The target is the DUF5397 domain-containing protein from Pseudomonadota, and the binder is a nanobody; each chain is numbered sequentially from its first residue.

Target sequence: MSSKSEQKIGKDADLASPSVPVGEIKSFGPFGPKYEVGKALRQLEEGEWLVEITLVETGEKTEYRLSSLLEDPAAK

Starting nanobody sequence: QVQLQESGGGLVQAGGSLRLSCAVSGISLSRLTKYWYRQAPGKQRELVAIIISETFTYYADSAKGRFTISRDNTKNTVYLQMDNLKPEDTAVYYCNADRRRQDYWGQGTQVTVSS

Every structure and every verdict on binding below is a computed prediction, drawn from a modelled interface and not from a measurement.

### Thr33Pro with Phe56Ala

Thr33 sits in the nanobody's first binding loop (CDR1) and Phe56 in its second (CDR2). The starting design is not placed reliably against the target, so no contacts can be assigned to either residue. Thr33Pro removes a hydroxyl; Phe56Ala removes an aromatic ring.

This pair of edits, compared with the running best, is predicted to preserve affinity for the target. The mutant has no reliable pose either, so the contacts offer no explanation. The starting design remains the running best.

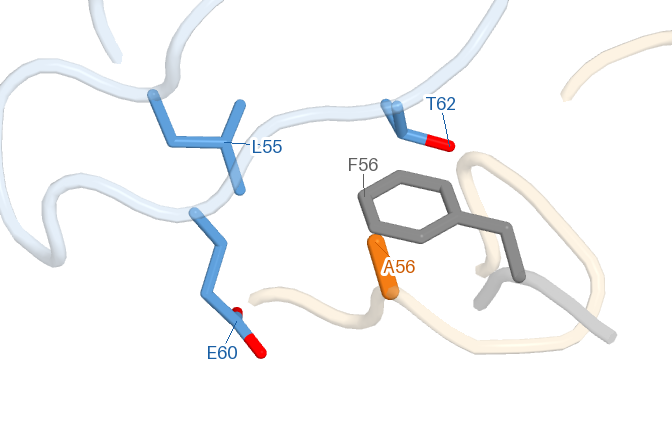
Close-up of Phe56Ala, old side chain gray and new one orange, with target residues Leu55, Glu60 and Thr62 in blue. Each close-up shows one of several predicted models, with close polar atoms joined by dashes; the text goes by what most predictions agree on, which may be fewer bonds.

### Ile50Met with Ile52Trp

Both isoleucines belong to CDR2, and neither has a dependable contact in the running best. Ile50Met swaps a branched side chain for a longer, flexible one, while Ile52Trp brings in a large aromatic.

Under this double mutant, interaction with the target is predicted to be disfavoured. The pose is still unreliable, so the contacts cannot say why, or which edit matters more. Neither is carried forward.

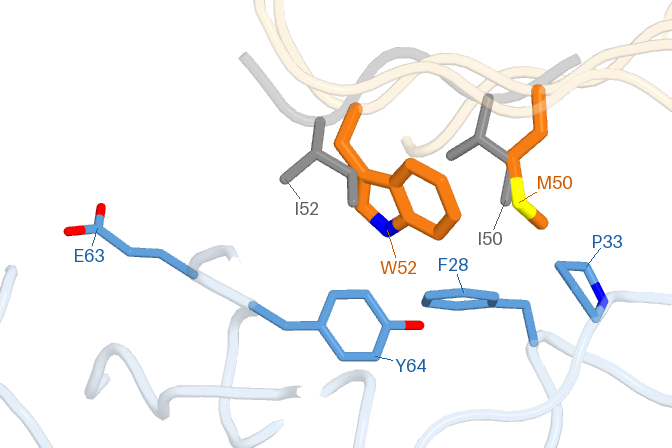
Close-up of Ile50Met and Ile52Trp, with target residues Phe28, Pro33, Glu63 and Tyr64.

### Arg31Lys with Phe56Thr and Tyr58Asp

Arg31 lies in CDR1, Phe56 and Tyr58 in CDR2, all without assignable contacts. Arg31Lys keeps the positive charge. The other two edits replace aromatic rings, one with a small polar side chain and one with an acid.

In the model, this combination weakens binding to the target. With no trustworthy pose before or after, the loss cannot be traced to any one edit. The starting design stays as the running best.

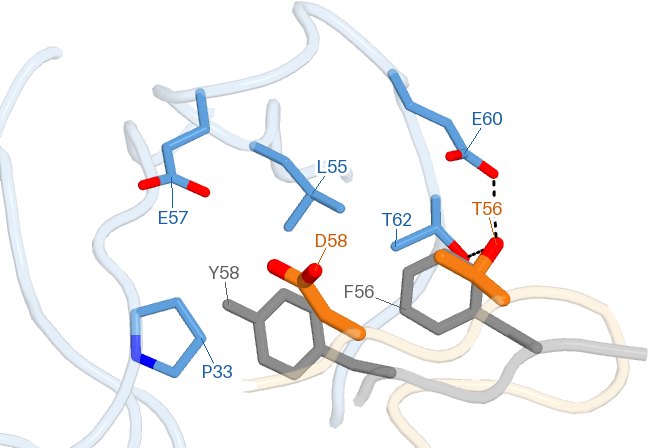
Close-up of Phe56Thr and Tyr58Asp, with target residues Pro33, Leu55, Glu57, Glu60 and Thr62.

### Ser53Asn with Asp98Tyr and Asp103Met

Ser53 is in CDR2; Asp98 and Asp103 are in the third loop, CDR3. None has a dependable contact in the running best. Ser53Asn trades one polar side chain for a longer one, and the other edits replace two acids with an aromatic and a flexible nonpolar residue.

The predicted verdict on this mutant is beneficial, and it becomes the running best. A confident interface now appears. Asn53 hydrogen-bonds to the target's Thr62 and to the backbone of Glu63. Tyr98 packs against Gly29, Pro30 and Pro73 and hydrogen-bonds to the backbone of Glu71, while Met103 packs against Pro30 and Phe31. Nonpolar surface probably suits this proline-rich patch better than acids do, though the three edits are not separated.

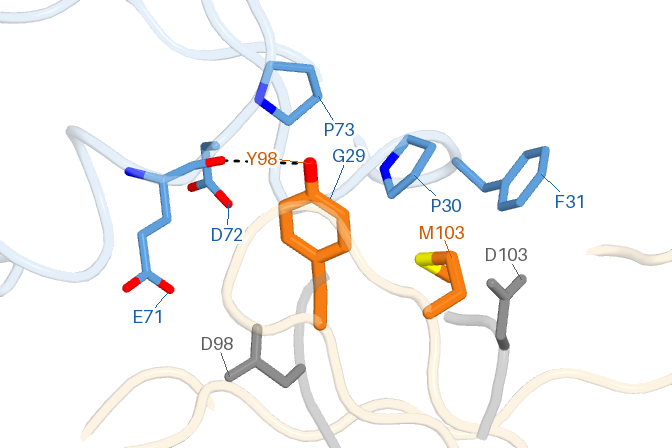
Close-up of Asp98Tyr and Asp103Met, the old binder laid onto the new pose, with target residues Gly29, Pro30, Phe31, Glu71, Asp72 and Pro73.

### Tyr58Phe

In the running best, Tyr58 of CDR2 packs against the target's Pro33 and Leu55 and hydrogen-bonds to Glu57. The edit removes only the hydroxyl.

It seems from the prediction that this mutant binds the target about as strongly as the running best. Phe58 still packs on Pro33 and Leu55, and now on Glu57 as well, but has no hydrogen bond. The retained aromatic packing may make up for the lost polar contact. The running best does not change.

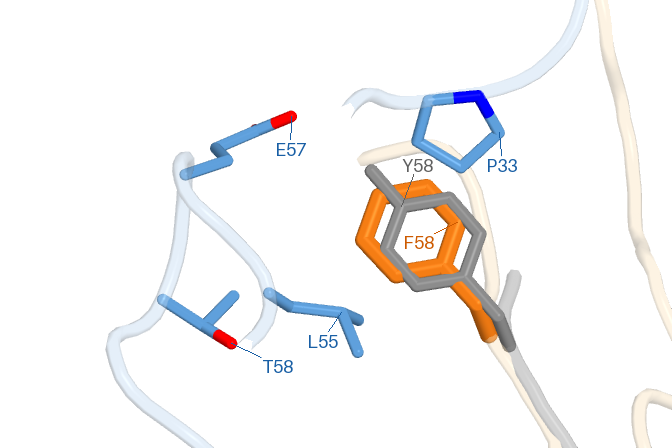
Close-up of Tyr58Phe, with target residues Pro33, Leu55, Glu57 and Thr58.

### Lys34Met with Arg99Tyr

Lys34, in CDR1, has no steady contact with the target. Arg99, in CDR3, only grazes Glu71. Both edits remove a positive charge.

This mutant should, by prediction, bind the target more tightly than the running best, and both edits are carried forward. Yet Met34 still has no steady contact, and Tyr99 touches Glu71 as lightly as arginine did. The changes lie nearby: Arg31 and Leu32, through their backbones, and Thr33 now hydrogen-bond to the target's Arg65, while Tyr35 loses its hydrogen bond to the backbone of Phe28. The new bonds may contribute, but the edited side chains do not themselves explain the gain.

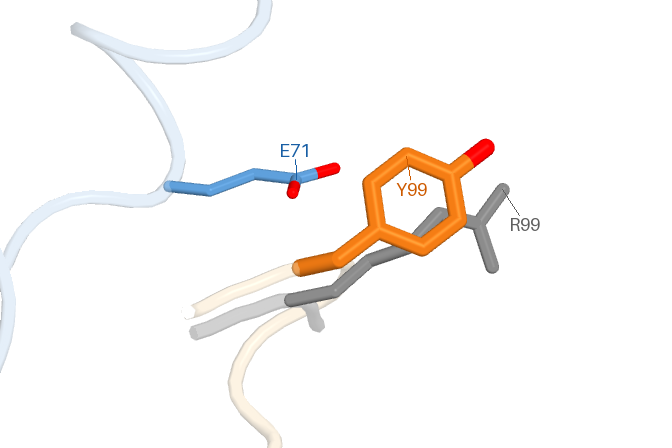
Close-up of Arg99Tyr, with target residue Glu71.

### Thr33Pro

This edit returns, now alone and on a binder with a confident pose. Thr33 hydrogen-bonds to the target's Arg65, on a strand at the edge of the CDR1 contact area.

Thr33Pro, compared with the running best, is predicted to enhance affinity for the target, and it is kept. Pro33 packs against the target's Tyr64 instead. The cost is visible: the backbone hydrogen bonds from Arg31 and Leu32 to Arg65 also go, and the Arg31 side chain now lies near that like charge. Nonpolar packing on an aromatic ring may outweigh those losses, but the contacts alone do not settle it.

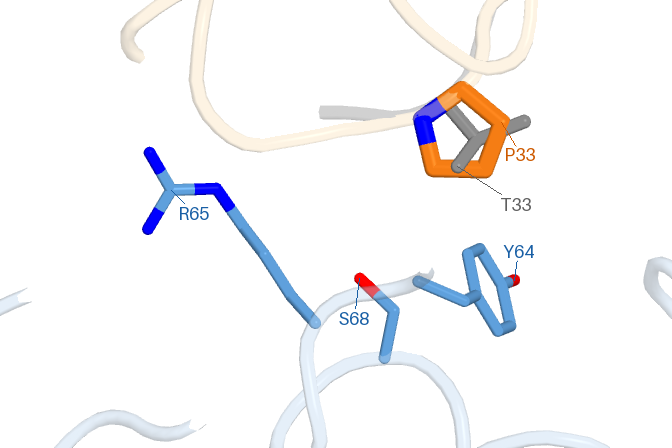
Close-up of Thr33Pro, with target residues Tyr64, Arg65 and Ser68.

### Arg31Asn with Pro33Leu and Arg101Asn

In the running best, Arg31 forms a salt bridge with the target's Glu45 while sitting close to Arg65. The binder's Pro33 packs on Tyr64, and Arg101 of CDR3 lightly touches Leu70 and Glu71. The edits remove two positive charges and swap proline for a bulkier nonpolar residue.

Under this triple mutant, interaction with the target is predicted to be strongly disfavoured. Asn31 makes no steady contact, Leu33 moves its packing to Phe28, and Asn101 barely reaches Glu71. Losing the charge opposite Glu45 is a plausible contributor, but no edit is isolated. All three are dropped.

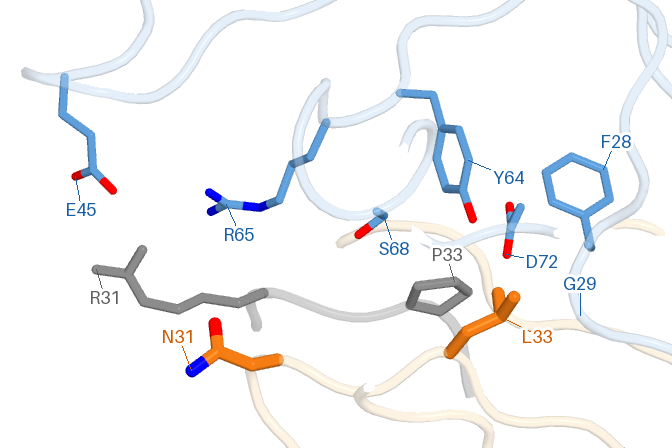
Close-up of Arg31Asn and Pro33Leu, with target residues Phe28, Gly29, Glu45, Tyr64, Arg65, Ser68 and Asp72.

### Ser30Lys with Arg31Tyr

Ser30 brushes against the target's Arg65, next to Arg31 with its salt bridge to Glu45. One edit adds a positive charge to CDR1 and the other removes one from the neighbouring position.

In the model, the pair greatly weakens binding to the target. Lys30 finds no steady contact. Tyr31 packs on Arg65, but being uncharged it cannot replace the salt bridge to Glu45, which may account for part of the loss. The running best is unchanged.

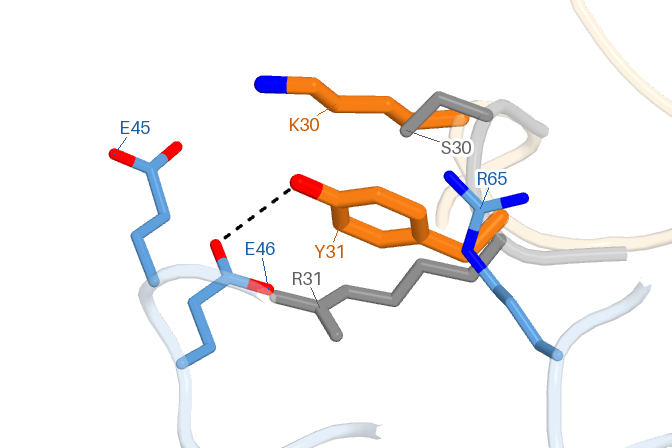
Close-up of Ser30Lys and Arg31Tyr, with target residues Glu45, Glu46 and Arg65.

### Ile50Val

Ile50 of CDR2 packs against the target's Phe28 and Pro33, both on strands. Valine has the same character but is slightly smaller.

The predicted verdict on this mutant is strongly detrimental, and isoleucine stays. Val50 still packs on the target's Pro33 but no longer on Phe28. The shorter side chain probably leaves that contact unfilled, although one lost contact does not obviously explain so large a drop.

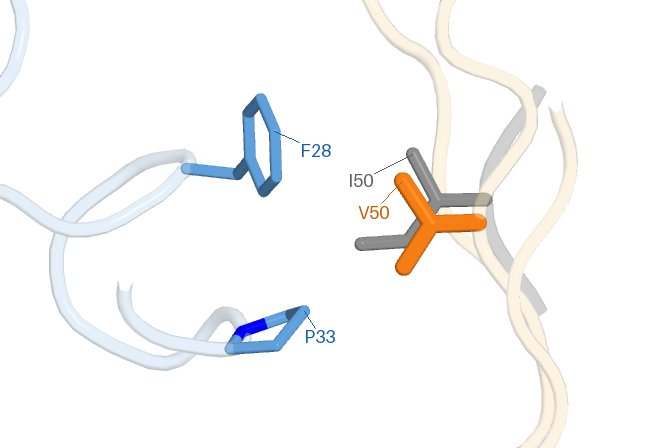
Close-up of Ile50Val, with target residues Phe28 and Pro33.

### Ser28Asp with Met103Phe

Ser28, near the start of CDR1, has no steady contact. Met103 of CDR3 packs on the target's Pro30 and Phe31. The edits add a negative charge at the first position and an aromatic ring at the second.

It seems from the prediction that this mutant binds the target less strongly than the running best. Asp28 remains without contact, and Phe103 packs on the same two residues as methionine did. What disappears is Tyr98's hydrogen bond to the backbone of Glu71. The rigid ring may disturb its neighbour in CDR3, but the edits are not separated, and neither is kept.

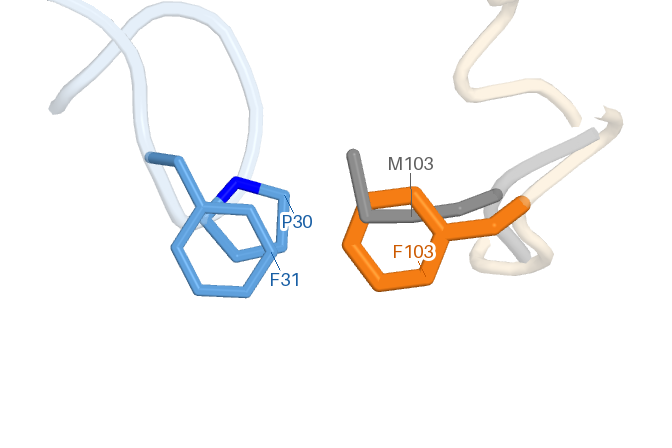
Close-up of Met103Phe, with target residues Pro30 and Phe31.

### Pro33Thr with Tyr35Pro and Tyr98Phe

The binder's Pro33 packs on Tyr64. Tyr35, also in CDR1, packs on Phe28 and hydrogen-bonds to the backbone of Gly29. Tyr98 packs on Gly29, Pro30 and Pro73 and hydrogen-bonds to the backbone of Glu71.

This mutant should, by prediction, bind the target less tightly than the running best, which stands. Thr33 still packs on Tyr64, but Pro35 has no steady contact. Phe98 keeps its packing without the hydrogen bond, as expected for a ring lacking a hydroxyl. Nearby, Tyr37 gains a hydrogen bond to the backbone of Phe31, Leu47 packs on the target's Pro33, and Ile52 trades Tyr64 for Leu55. These gains evidently do not compensate in the model; which edit costs most is unknown.

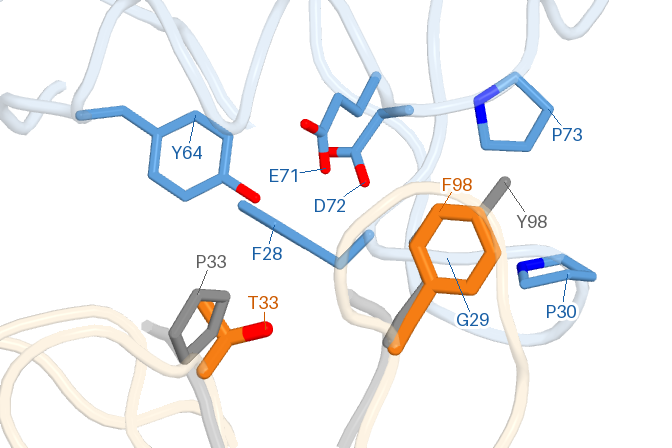
Close-up of Pro33Thr and Tyr98Phe, with target residues Phe28, Gly29, Pro30, Tyr64, Glu71, Asp72 and Pro73.

### Leu32Gly with Tyr58Pro

Leu32 of CDR1 only skims the target's Ser68. Tyr58 packs on Pro33, Leu55 and Glu57 and hydrogen-bonds to Glu57. Both edits cut away side-chain bulk.

The pair, compared with the running best, is predicted to preserve affinity for the target. Gly32 touches Ser68 as lightly as before, and Pro58 keeps only a faint contact with Leu55. Meanwhile the backbones of Ser30 and Arg31 gain hydrogen bonds to Arg65 and Ser68, and Arg31's side chain is no longer crowded against Arg65. Those gains may offset what Tyr58 gave up. Neither edit is adopted.

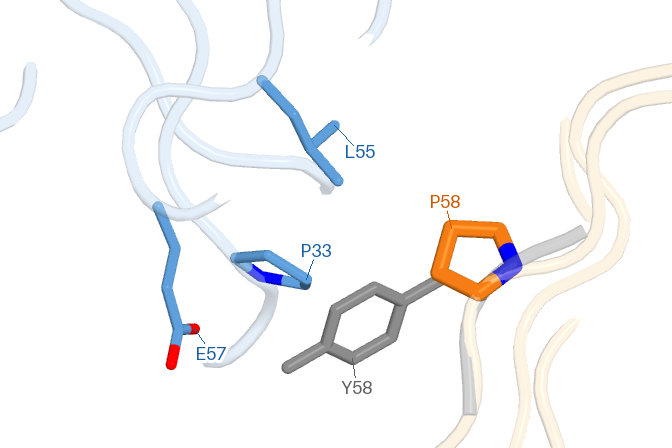
Close-up of Tyr58Pro, with target residues Pro33, Leu55 and Glu57.

### Tyr35Leu

Here Tyr35 changes alone, giving up its packing on Phe28 and its hydrogen bond to the backbone of Gly29 for a nonpolar side chain without a ring.

Under this mutant, interaction with the target is predicted to be unaffected. Leu35 only grazes Phe28, Gly32 and the target's Pro33. Around it, the binder's Pro33 picks up packing on Phe28, Tyr37 hydrogen-bonds to the backbone of Phe31, and Leu47 packs on the target's Pro33, while Ile52 loses Tyr64. Neighbouring nonpolar residues may cover for the missing ring. Tyrosine remains in the running best.

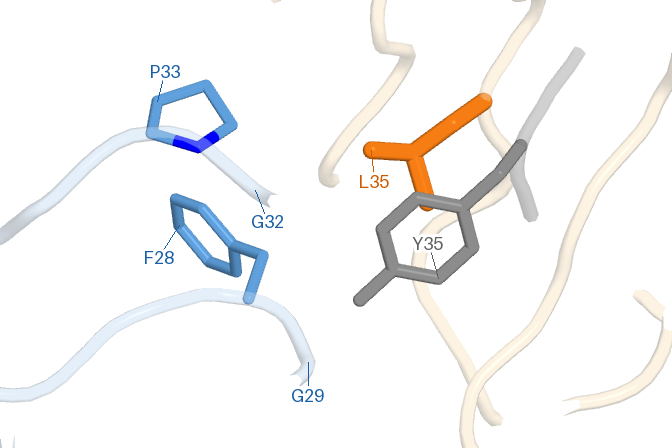
Close-up of Tyr35Leu, with target residues Phe28, Gly29, Gly32 and Pro33.

### Tyr35Arg with Tyr98Asp

Both tyrosines sit near the Gly29 turn, Tyr35 also against Phe28 and Tyr98 reaching Pro30, Pro73 and the backbone of Glu71. The edits give one position a positive charge and the other a negative one.

In the model, the pair greatly weakens binding to the target, so it is set aside. Arg35 forms a salt bridge with Asp72, but Asp98 lies close to that same acid. Tyr37 shifts from Phe31 to Pro30, packing there and hydrogen-bonding to its backbone, and Tyr58 no longer packs on Leu55 or Glu57. Repulsion between Asp98 and Asp72 is a likely part of the problem, though Tyr35Arg may share it.

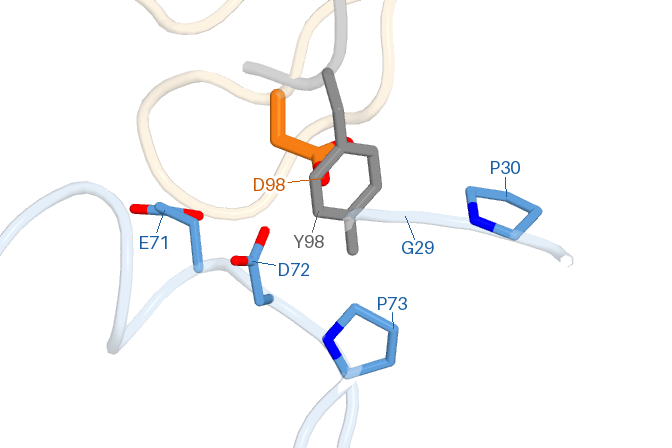
Close-up of Tyr98Asp, with target residues Gly29, Pro30, Glu71, Asp72 and Pro73.

### Tyr98Asn with Met103Ile

These CDR3 residues together cover the loop around Pro30: Tyr98 also packs on Gly29 and Pro73 and bonds to the backbone of Glu71, and Met103 also packs on Phe31.

The predicted verdict on this mutant is strongly detrimental, and the running best keeps both original residues. Asn98 barely meets Glu71, and Ile103 has no steady contact. Tyr35 also loses its hydrogen bond to the backbone of Gly29, and Tyr58 its packing on Glu57. Asparagine is smaller and has no ring to lay against the prolines, which may explain much of this, but the two edits cannot be told apart.

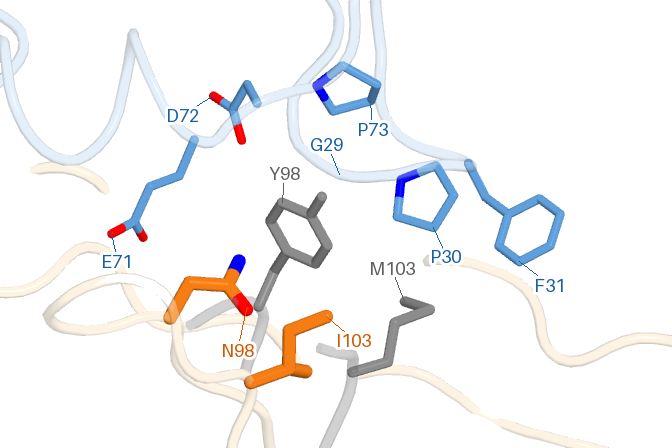
Close-up of Tyr98Asn and Met103Ile, with target residues Gly29, Pro30, Phe31, Glu71, Asp72 and Pro73.

### Ser28Asp with Arg31Lys

Ser28 has no steady contact. Arg31 holds its salt bridge with Glu45 but sits near the like charge of Arg65. Ser28Asp adds an acid, and Arg31Lys preserves the positive charge on a different side chain.

It seems from the prediction that this mutant binds the target more strongly than the running best, and it takes that place. Asp28 still touches nothing steadily. Lys31 keeps the salt bridge to Glu45 and now packs on Arg65, while Arg101 gains packing on Glu71. Lysine may fit this mixed-charge spot more comfortably, but Ser28Asp cannot be ruled out as a contributor.

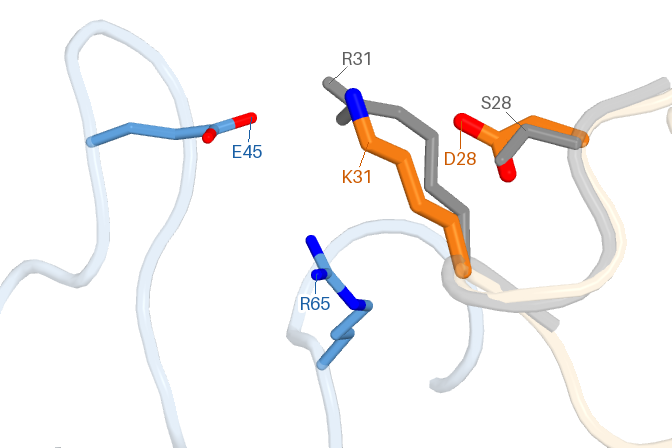
Close-up of Ser28Asp and Arg31Lys, with target residues Glu45 and Arg65.

### Pro33Leu with Tyr98Lys

The binder's Pro33 packs on Tyr64, and Tyr98 holds its place on Gly29, Pro30 and Pro73 with a hydrogen bond to the backbone of Glu71. One edit enlarges a nonpolar side chain; the other replaces an aromatic with a positive charge.

This mutant should, by prediction, bind the target far less tightly than the running best, and it is not carried forward. Leu33 still packs on Tyr64. Lys98 forms a salt bridge with Asp72 and a hydrogen bond to the backbone of Ser68, and Arg101 gains a salt bridge with Glu71. Tyr37 also gains a hydrogen bond to the backbone of Pro30. Against this, Tyr35 loses its bond to the backbone of Gly29, Arg100 its backbone bond to Glu71, and Arg101 its bond to the backbone of Leu70. The new charge pairs seem a poor substitute for Tyr98's nonpolar packing, though Pro33Leu may also contribute.

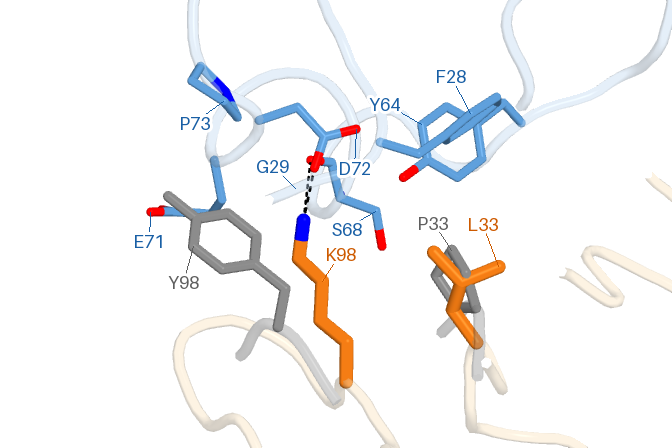
Close-up of Pro33Leu and Tyr98Lys, with target residues Phe28, Gly29, Tyr64, Ser68, Glu71, Asp72 and Pro73.

### The best design and what the target wants

The overall best is the Ser28Asp and Arg31Lys mutant, which also carries Thr33Pro, Lys34Met, Ser53Asn, Asp98Tyr, Arg99Tyr and Asp103Met. It is predicted to bind far better than the starting design.

Final nanobody sequence: QVQLQESGGGLVQAGGSLRLSCAVSGIDLSKLPMYWYRQAPGKQRELVAIIINETFTYYADSAKGRFTISRDNTKNTVYLQMDNLKPEDTAVYYCNAYYRRQMYWGQGTQVTVSS

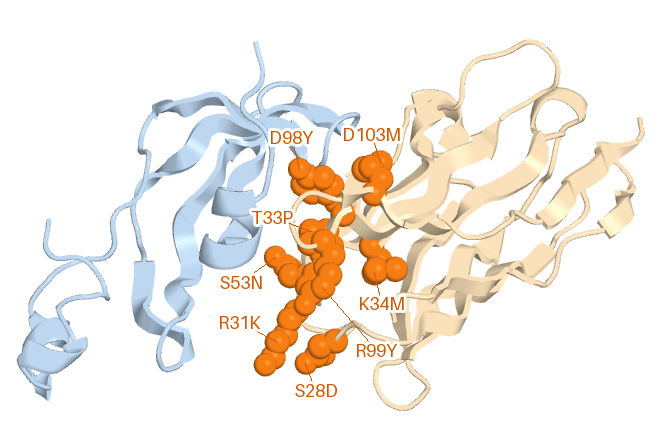
The whole final complex, target pale blue and binder pale orange, with the side chains that differ from the start as orange spheres.

The predictions favor a mostly nonpolar and aromatic binding face, with a few well-placed polar groups. In CDR3, position 98 favors tyrosine, which covers Gly29, Pro30 and Pro73 and reaches the backbone of Glu71. Every mutant that replaces it fares worse, although always alongside another edit. Position 103 favors methionine against Pro30 and Phe31, with the same caution.

In CDR2, Ile50 has the clearest support: trimming it to valine, alone, is predicted to be very costly. Asn53 makes useful-looking polar contacts with Thr62 and Glu63, but its own effect is never isolated. Position 58 is more forgiving, since phenylalanine is tolerated alone and proline alongside Leu32Gly.

In CDR1, position 31 favors a positive charge facing Glu45; both mutants that remove it do much worse, each with other edits present. Proline at 33 helps on its own once the pose is confident. Position 35 accepts leucine.

What to avoid, on these predictions, is an acid at position 98 near Asp72, a smaller residue at position 50, and the assumption that a new salt bridge will repay lost packing. The gains that came with Lys34Met, Arg99Tyr and Ser28Asp are worth keeping, but their contacts do not explain them.